Changes to an antibody Fv against an acidic leucine-rich nuclear phosphoprotein

The target is a member of the acidic leucine-rich nuclear phosphoprotein 32 family.

Target sequence: LTLRKKIHVKIKIRDGKYVRELVLDNCKSNDGKIEGLTAEFVNLEFLSLINVGLISVSNLPKLPKLKKLELSDNRICGGLDMLAEKLPNLTHLNLSGNKLKDISTLEPLKKLECLKSLDLFNCEVTNLNDYRESVFKLLPQLTYLDGYDREDREAPDSDAEVDGVDEEEEDEGE

Starting Fv, with the heavy chain (HC) and light chain (LC) each numbered sequentially: VH: QITLKESGPTLVKPTQTLTLTCTVSGFSLKEYGVNWIRQPPGKALEWLGVIWYSGRKHYNAAFMSRLTITKDNSKNQVVLTMNNMDPVDTATYYCARNAGHYTFIGLDYWGQGTLVTVSS VL: DIQMTQSPSSLSASVGDRVTITCKASQDISNRLAWYQQKPGKAPKLLIYDADRLDTGVPDRFSGSGYGTDFTFTISSLQPEDIATYFCQQGYGRSLTFGQGTKLEIK

Computed backbone of the complex, before any changes:
């Protein structure tokens, strides 16, 4: 099922302005791009795009209320600068399983002033010397990296990672 | 010198809980994840789960209802607990270090393994 | 769950032969693949990670290639000490899966 088609089905069921959570996991993206997602989702608070083959997030519409973005298991290697412009209130970002190699690719995340939680599981950047220190130094606004704060205290359930926790809506049960 | 060593009972009765301890040396559990893997006699390797540097865990879905992995960084120990053992769970159990800090790169150091027999 | 299918399940070759083992993933796993050697009664040994990178101390007669779903492991010139079972392993997503193994024997 393509990303565009799944979004179309969601809009038929409910007007986009009433949609708070949108789960588009395991869809196929066209050329690694986000297509079919428009700014009509003015009240969207959670967006999940796990394993859709994304290379780029540049086609994101402006989503002013989005708090949590799940981008696990894609092919993103950079180009994160548009996130701050399009998602100004983002607090939780999961980039697990992507192609991020260097701390420098995370520099655009500095502009996400509300960013509280970042997850980089299974990204090459996590293997760099002093990885945690480097990320927290780059992103002083960040409270949790990979589910834990600077003092190794686990994030509360309300700040839990966004790695596909919307399973209740996709798995016919909780 | 990096080592891992599994310890615990080698014989367990059906329905009992298995507890195995992996004692590590030469690296910090604050820097590396440790995996548990098992191998039934003459069969393929089965990954059970991992506990990462931060304490975050990932489990094989087939075992997650009866499997718990914990660690004590100061004691250099990672503990596997597996409930409701069955004769089909008879296998050599290994702990192994993940080469990546938080990435499934590969399992670069393994313990010698311990054979656990579940007999009725 | 990502399935890994190895071919062949067993193989006999002569010293000096080129040996090729393949591993096929049930979905695109990028380059998230490792190869292991396991001798009887021993724990597996990591040979190759990220599909084509040799682990430290591994002889350069071993090599790997592939991306996506189809992966190949090669021994360029088989040596007597290479008798073992070889396993592939994927590390995509939040789980690991091993192939069923390829038993390599020398004629």
């Amino acid at each position: 099922l393509t990303l565009r088609k799944k979004i179309h089905v969601k809009i038929k069921i409910r007007d986009g302005k009433y949609v708070r959570e949108l789960v588009l996991d395991n869809c196929k993206s066209n050329d690694g791009k986000i297509e079919g997602l428009t700014a009509e989702f003015v009240n969207l608070e959670f967006l999940s795009l796990i394993n859709v083959g994304l290379i780029s997030v540049s086609n994101l519409p402006k989503l002013p209320k989005l708090k949590k973005l799940e981008l696990s298991d894609n092919r993103i290697c950079g180009g994160l600068d548009m996130l701050a412009e399009k998602l100004p209130n983002l607090t939780h970002l999961n980039l697990s399983g992507n192609k991020l190699k260097d701390i420098s690719t995370l520099e655009p995340l500095k502009k996400l002033e509300c960013l509280k939680s970042l997850d980089l599981f299974n990204c090459e950047v996590t293997n760099l010397n002093d990885y945690r220190e480097s990320v927290f130094k780059l992103l002083p606004q960040l409270t949790y990296l990979d589910g834990y704060d600077r003092e190794d205290r686990e994030a509360p359930d309300s700040d839990a990672e966004v790695d596909g926790v919307d399973e209740e809506e996709e798995d016919e049960g909780e | 010198q990096i080592t891992l060593k599994e310890s615990g009972p080698t014989l367990v009765k059906p329905t009992q809980t298995l507890t195995l301890t992996c004692t590590v040396s030469g690296f910090s559990l604050k820097e590396y994840g440790v995996n548990w893997i098992r191998q039934p006699p003459g069969k393929a390797l089965e990954w059970l789960g991992v506990i990462w540097y931060s304490g975050r865990k990932h489990y094989n879905a087939a075992f997650m209802s009866r499997l718990t992995i914990t660690k004590d960084n100061s004691k250099n120990q990672v503990v596997l607990t597996m409930n409701n053992m069955d004769p089909v769970d008879t296998a050599t159990y290994y702990c192994a270090r993940n080469a990546g800090h938080y990435t499934f790169i590969g399992l670069d150091y393994w313990g010698q393994g311990t054979l656990v027999t579940v007999s009725s | 769950d990502i399935q890994m299918t190895q071919s062949p399940s067993s193989l006999s070759a002569s010293v000096g032969d080129r040996v090729t083992i393949t591993c096929k993933a049930s979905q695109d796993i990028s380059n998230r693949l490792a190869w292991y050697q396991q001798k009887p009664g021993k724990a597996p040994k990591l040979l190759i990670y990220d599909a084509d990178r040799l682990d430290t101390g591994v002889p350069d007669r071993f090599s790997g290639s592939g991306y996506g779903t189809d992966f190949t492991f090669t021994i360029s010139s088989l040596q007597p000490e290479d008798i073992a079972t070889y396993f592939c392993q994927q590390g995509y997503g939040r789980s690991l899966t091993f192939g069923q193994g390829t038993k390599l024997e020398i004629k």

All structures and effects on binding here are computed, not measured.

The first variant is LC R32Q, in CDR-L1. The arginine hydrogen-bonds to target N122 and the backbone of N98, but lies near the like charge of K99. The variant scores about level with the starting design, which remains the running best. Glutamine only grazes target K99 and N122, so relief from repulsion may offset the lost hydrogen bonds.

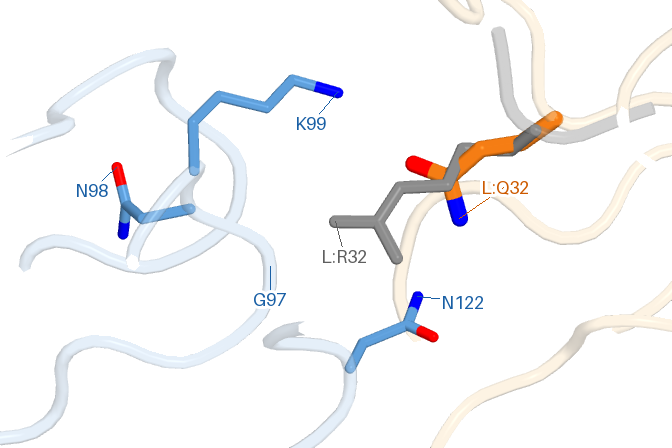
LC R32Q beside target N98, K99 and N122, with the old side chain gray, the new one orange and target residues blue. Here and below, any dashes link polar atoms that lie close in one sampled model; a bond that most other predictions lack is treated as absent in the text.

HC Y102M and HC F104A come together in CDR-H3. The tyrosine rests against target L120, F121, T126 and D146, the phenylalanine against F121, and both hydrogen-bond to N122 through their backbones. Predicted binding is weaker, and the variant cannot be placed reliably on the target. Removing two rings probably reduces the packing around target F121, though neither change can be blamed alone.

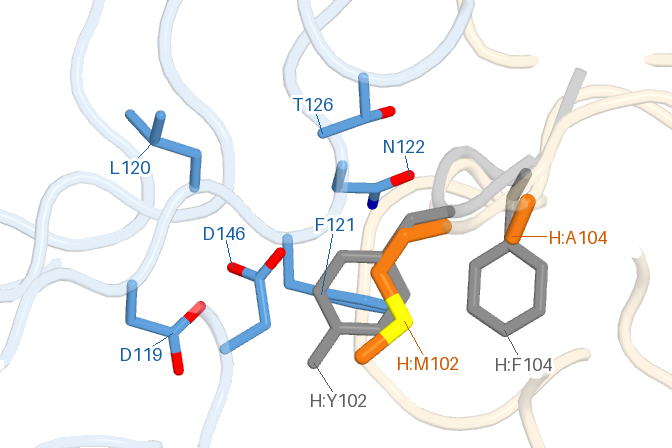
HC Y102M and F104A with target L120, F121, N122, T126 and D146.

HC Y102R replaces only the tyrosine, putting a positive charge among target F121, T126 and D146. This variant scores far below the running best and yields no dependable arrangement of the complex. An acid nearby is apparently not enough to pay for burying a charge against nonpolar surface.

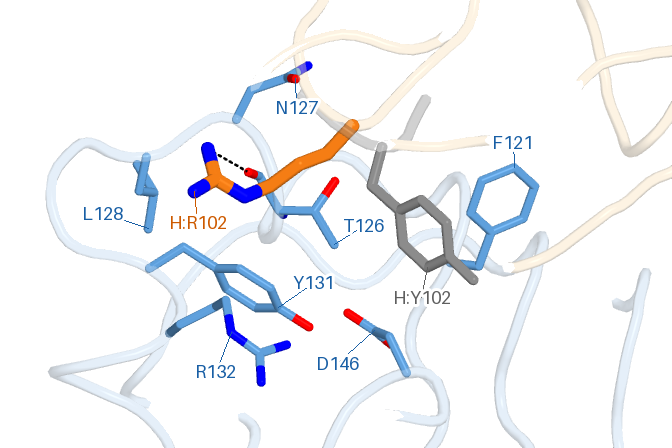
HC Y102R among target F121, T126, Y131, R132 and D146.

HC Y102E brings a negative charge to the same contacts. It is predicted to bind far worse, again with an uncertain placement. Glutamate may repel target D146, but the loss with either charge suggests a site suited to neutral packing.

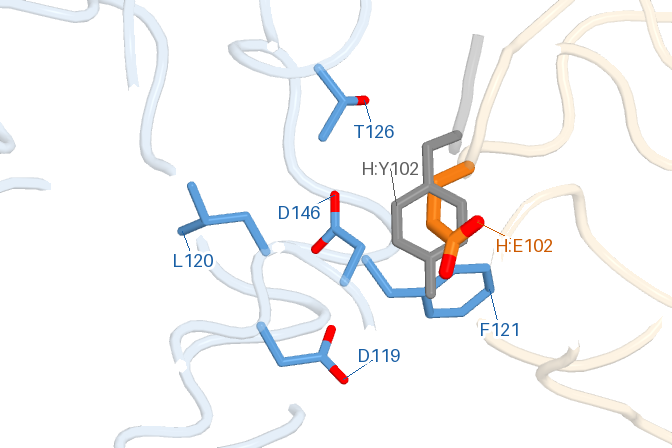
HC Y102E near target D119, F121, T126 and D146.

HC H101M changes the neighboring histidine, which lies against target T126 and Y131 and hydrogen-bonds through its backbone to N127. The variant scores below the running best. Its contacts cannot be assigned with confidence, but a flexible methionine may fit this surface less well than a compact, polar ring.

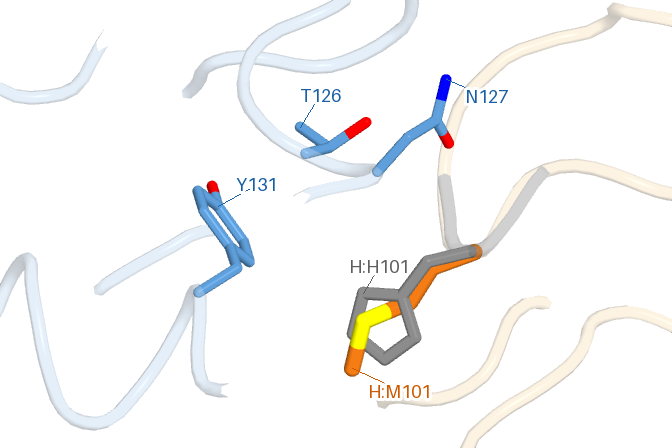
HC H101M with target T126, N127 and Y131.

In CDR-H2, HC R56Y replaces an arginine that forms a salt bridge with target D119. The variant is predicted to bind worse. The bridge is gone, the tyrosine's backbone hydrogen-bonds to target Y148, and the Fv shifts, with HC H58 losing contact with target F121. The rigid ring may be hard to accommodate without disturbing its neighbors.

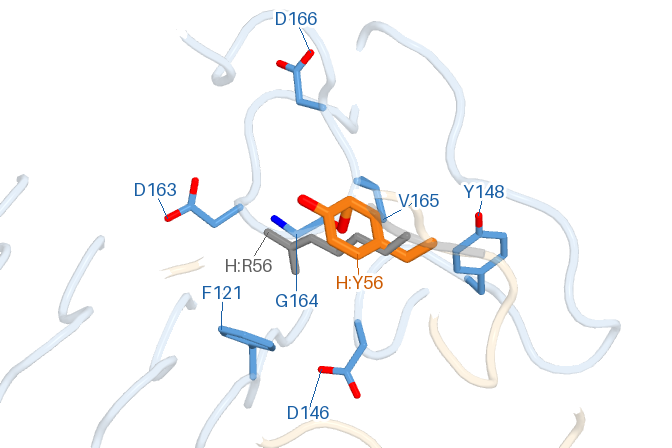
HC R56Y near target F121, D146, Y148 and D163.

HC R56M exchanges the same partner of target D119 for a flexible, neutral chain. Predicted binding is essentially unchanged, and the arginine is kept. Methionine lies against target D146 and Y148, while a few contacts elsewhere come and go. The salt bridge thus seems replaceable if a long, pliable side chain supplies packing instead.

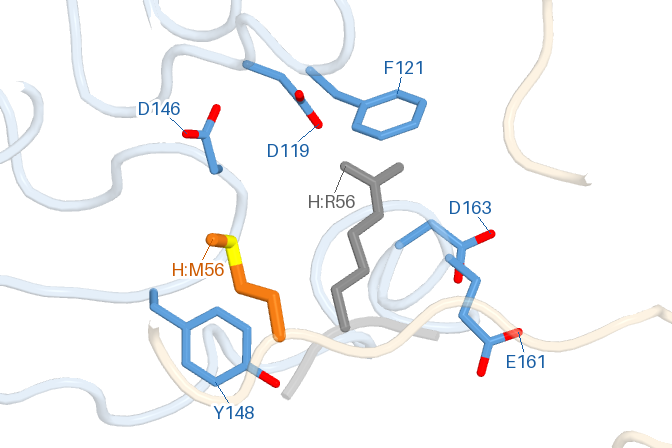
HC R56M near target D119, F121, D146 and Y148.

HC F104H alters the CDR-H3 residue whose ring meets target F121 and whose backbone bonds to N122. It scores on a par with the running best and is not carried forward. Histidine preserves both contacts, suggesting that a smaller, more polar ring can serve here.

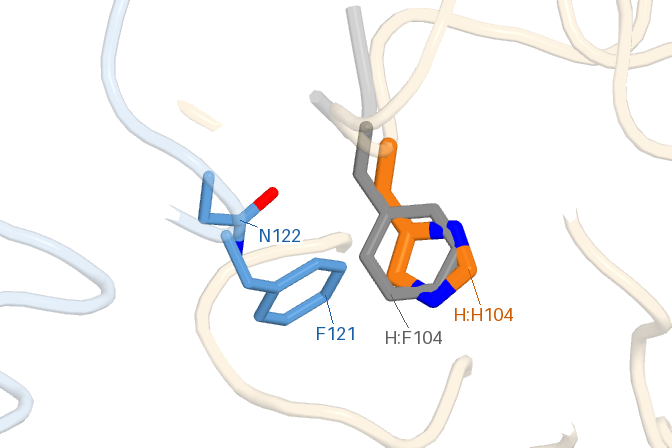
HC F104H beside target F121 and N122.

HC Y53L removes a CDR-H2 tyrosine that leans on target R132 and hydrogen-bonds to both R132 and D146. Predicted binding is far weaker, and no trustworthy model of the complex emerges. The likely cause is that leucine offers neither a hydroxyl for hydrogen bonding nor a flat face for the arginine.

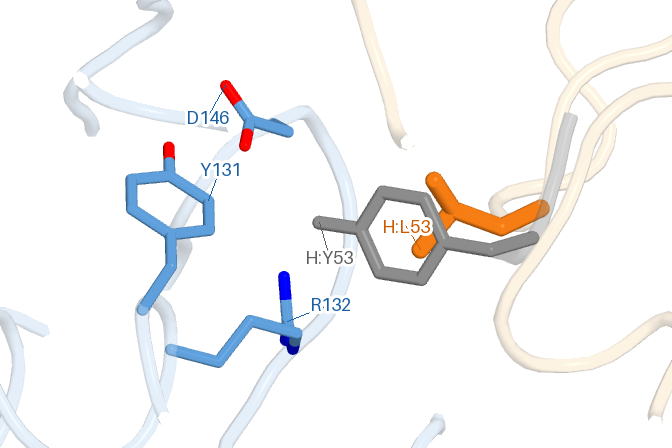
HC Y53L with target Y131, R132 and D146.

HC G55H adds a side chain to CDR-H2 where glycine only brushes target Y148. The variant scores above the starting design and becomes the running best. Histidine also makes little contact with Y148, so its own contacts do not explain the gain. HC R56, however, acquires a hydrogen bond to the backbone of target D146, hinting that the loop settles more favorably.

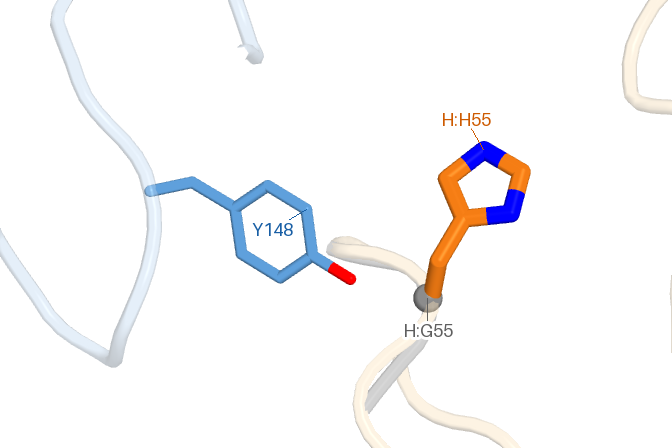
HC G55H beside target Y148.

On this background, LC G93Y replaces a CDR-L3 glycine that lies just within reach of target D73, F121 and N122. It is predicted to bind far worse. The new tyrosine contacts target N51 and D73 and hydrogen-bonds to N51, but LC Y92 loses its own hold on N51, and HC R56 loses its bond to target D146. The ring seems to displace an existing contact, and the loop may also need glycine's backbone freedom.

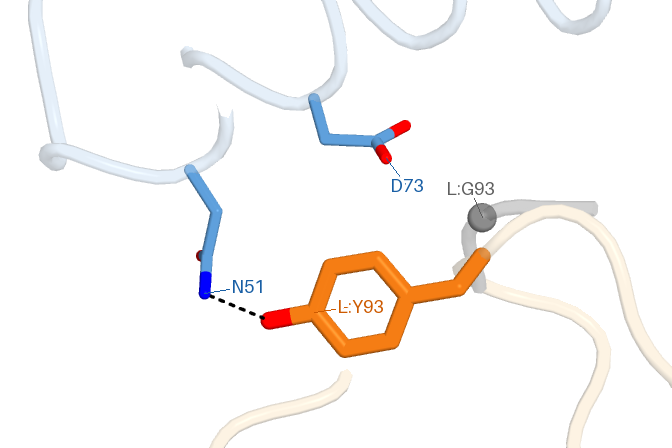
LC G93Y with target N51 and D73.

HC R56Y is now tried alongside HC H55, where the arginine both bridges to target D119 and lies against D146, bonding to its backbone. The variant scores below the running best. Tyrosine merely skims target D119, D146, Y148 and their surroundings, apparently offering little in exchange for the arginine's interactions.

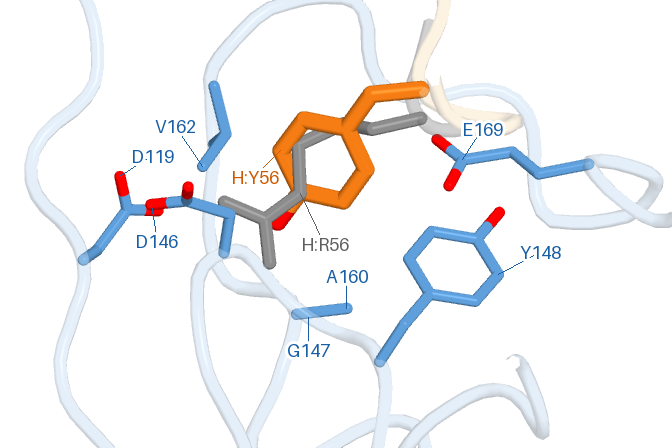
HC R56Y among target D119, D146, G147 and Y148.

HC W52L shrinks the CDR-H2 tryptophan that sits against target F121. Predicted binding is far weaker, and the position of the Fv becomes uncertain. Leucine is also hydrophobic, so the breadth and shape of the indole probably matter, whether for covering F121 or for supporting the loop.

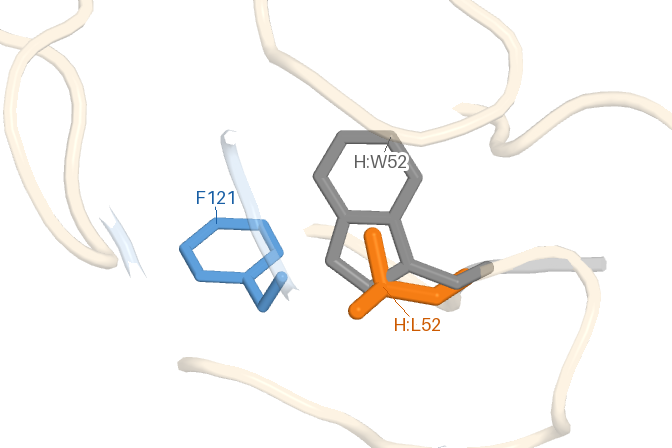
HC W52L beside target F121, with the variant laid onto the earlier design's pose.

HC S54F enlarges a CDR-H2 serine that touches target Y148. The variant is predicted to bind better and becomes the running best, retaining HC G55H. Phenylalanine keeps the Y148 contact and also reaches target R132 and D152. It probably fills available space, and it does so without costing its neighbors any contacts.

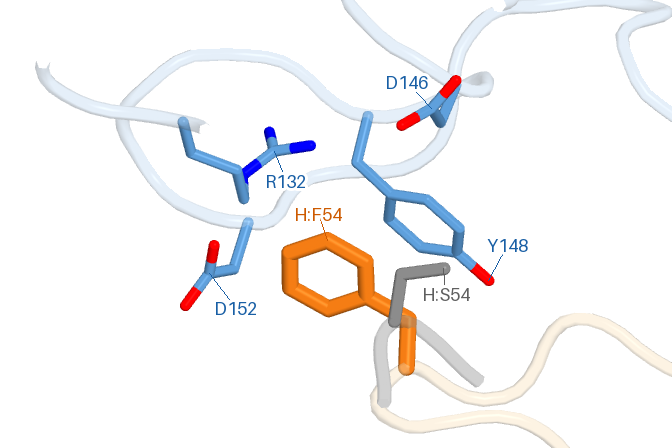
HC S54F with target R132, D146, Y148 and D152.

HC Y102L is paired with LC N31D. The CDR-H3 tyrosine rests on target F121, T126 and D146, while the CDR-L1 asparagine hydrogen-bonds to target K99. The pair scores above the running best, and both changes are kept. Leucine retains those packing contacts and the backbone bond to target N122, and aspartate forms a salt bridge with K99. Nearby, HC R56 gains contact with target F121, and HC T103 trades hydrogen bonds for packing against target C123. Charge pairing and a neutral fit at HC 102 could both contribute, but no variant separates them.

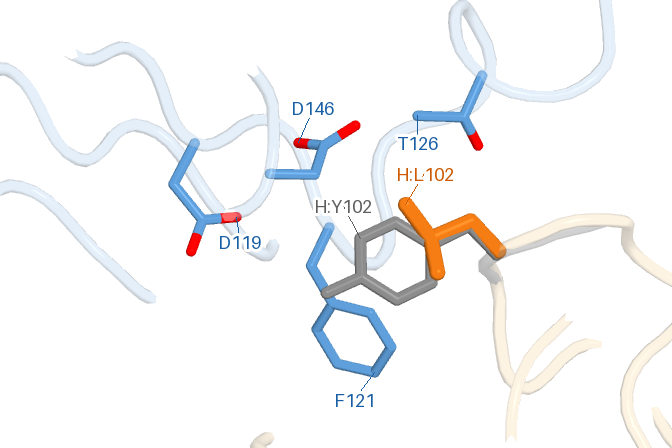
HC Y102L among target D119, F121, T126 and D146.

The best design overall carries HC S54F, G55H and Y102L with LC N31D, and is predicted to bind far better than the start, with a confidently modelled interface.

Final sequence: VH: QITLKESGPTLVKPTQTLTLTCTVSGFSLKEYGVNWIRQPPGKALEWLGVIWYFHRKHYNAAFMSRLTITKDNSKNQVVLTMNNMDPVDTATYYCARNAGHLTFIGLDYWGQGTLVTVSS VL: DIQMTQSPSSLSASVGDRVTITCKASQDISDRLAWYQQKPGKAPKLLIYDADRLDTGVPDRFSGSGYGTDFTFTISSLQPEDIATYFCQQGYGRSLTFGQGTKLEIK

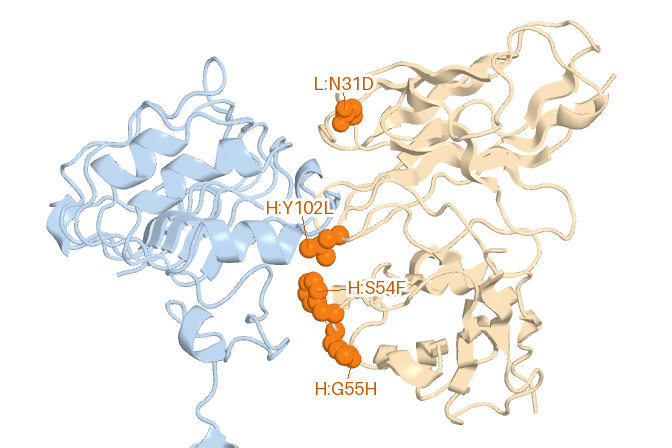
The whole final complex, with the target pale blue, the Fv pale orange and side chains that differ from the start as orange spheres.

The predictions favor a binder that surrounds target F121 with rings and nonpolar side chains, here HC W52, H58, L102 and F104, while CDR-H3 and the light chain hydrogen-bond to target N122. Tryptophan is strongly preferred to leucine at HC 52, whereas HC 104 accepts phenylalanine or histidine. HC 102 suits a neutral packing residue such as tyrosine or leucine, and either charge is best avoided. At HC 101, histidine is preferred to methionine.

Around target R132, D146 and Y148, the predictions favor tyrosine at HC 53, phenylalanine at HC 54 and histidine at HC 55, followed at HC 56 by a long, flexible arginine or methionine rather than tyrosine. Facing target K99, aspartate at LC 31 is plausibly helpful, though tested only in a pair, and LC 32 tolerates arginine or glutamine. LC 93 is better left as glycine than given a large ring, leaving LC Y92 to engage target N51. Added bulk appears favored where it leaves the existing contacts in place.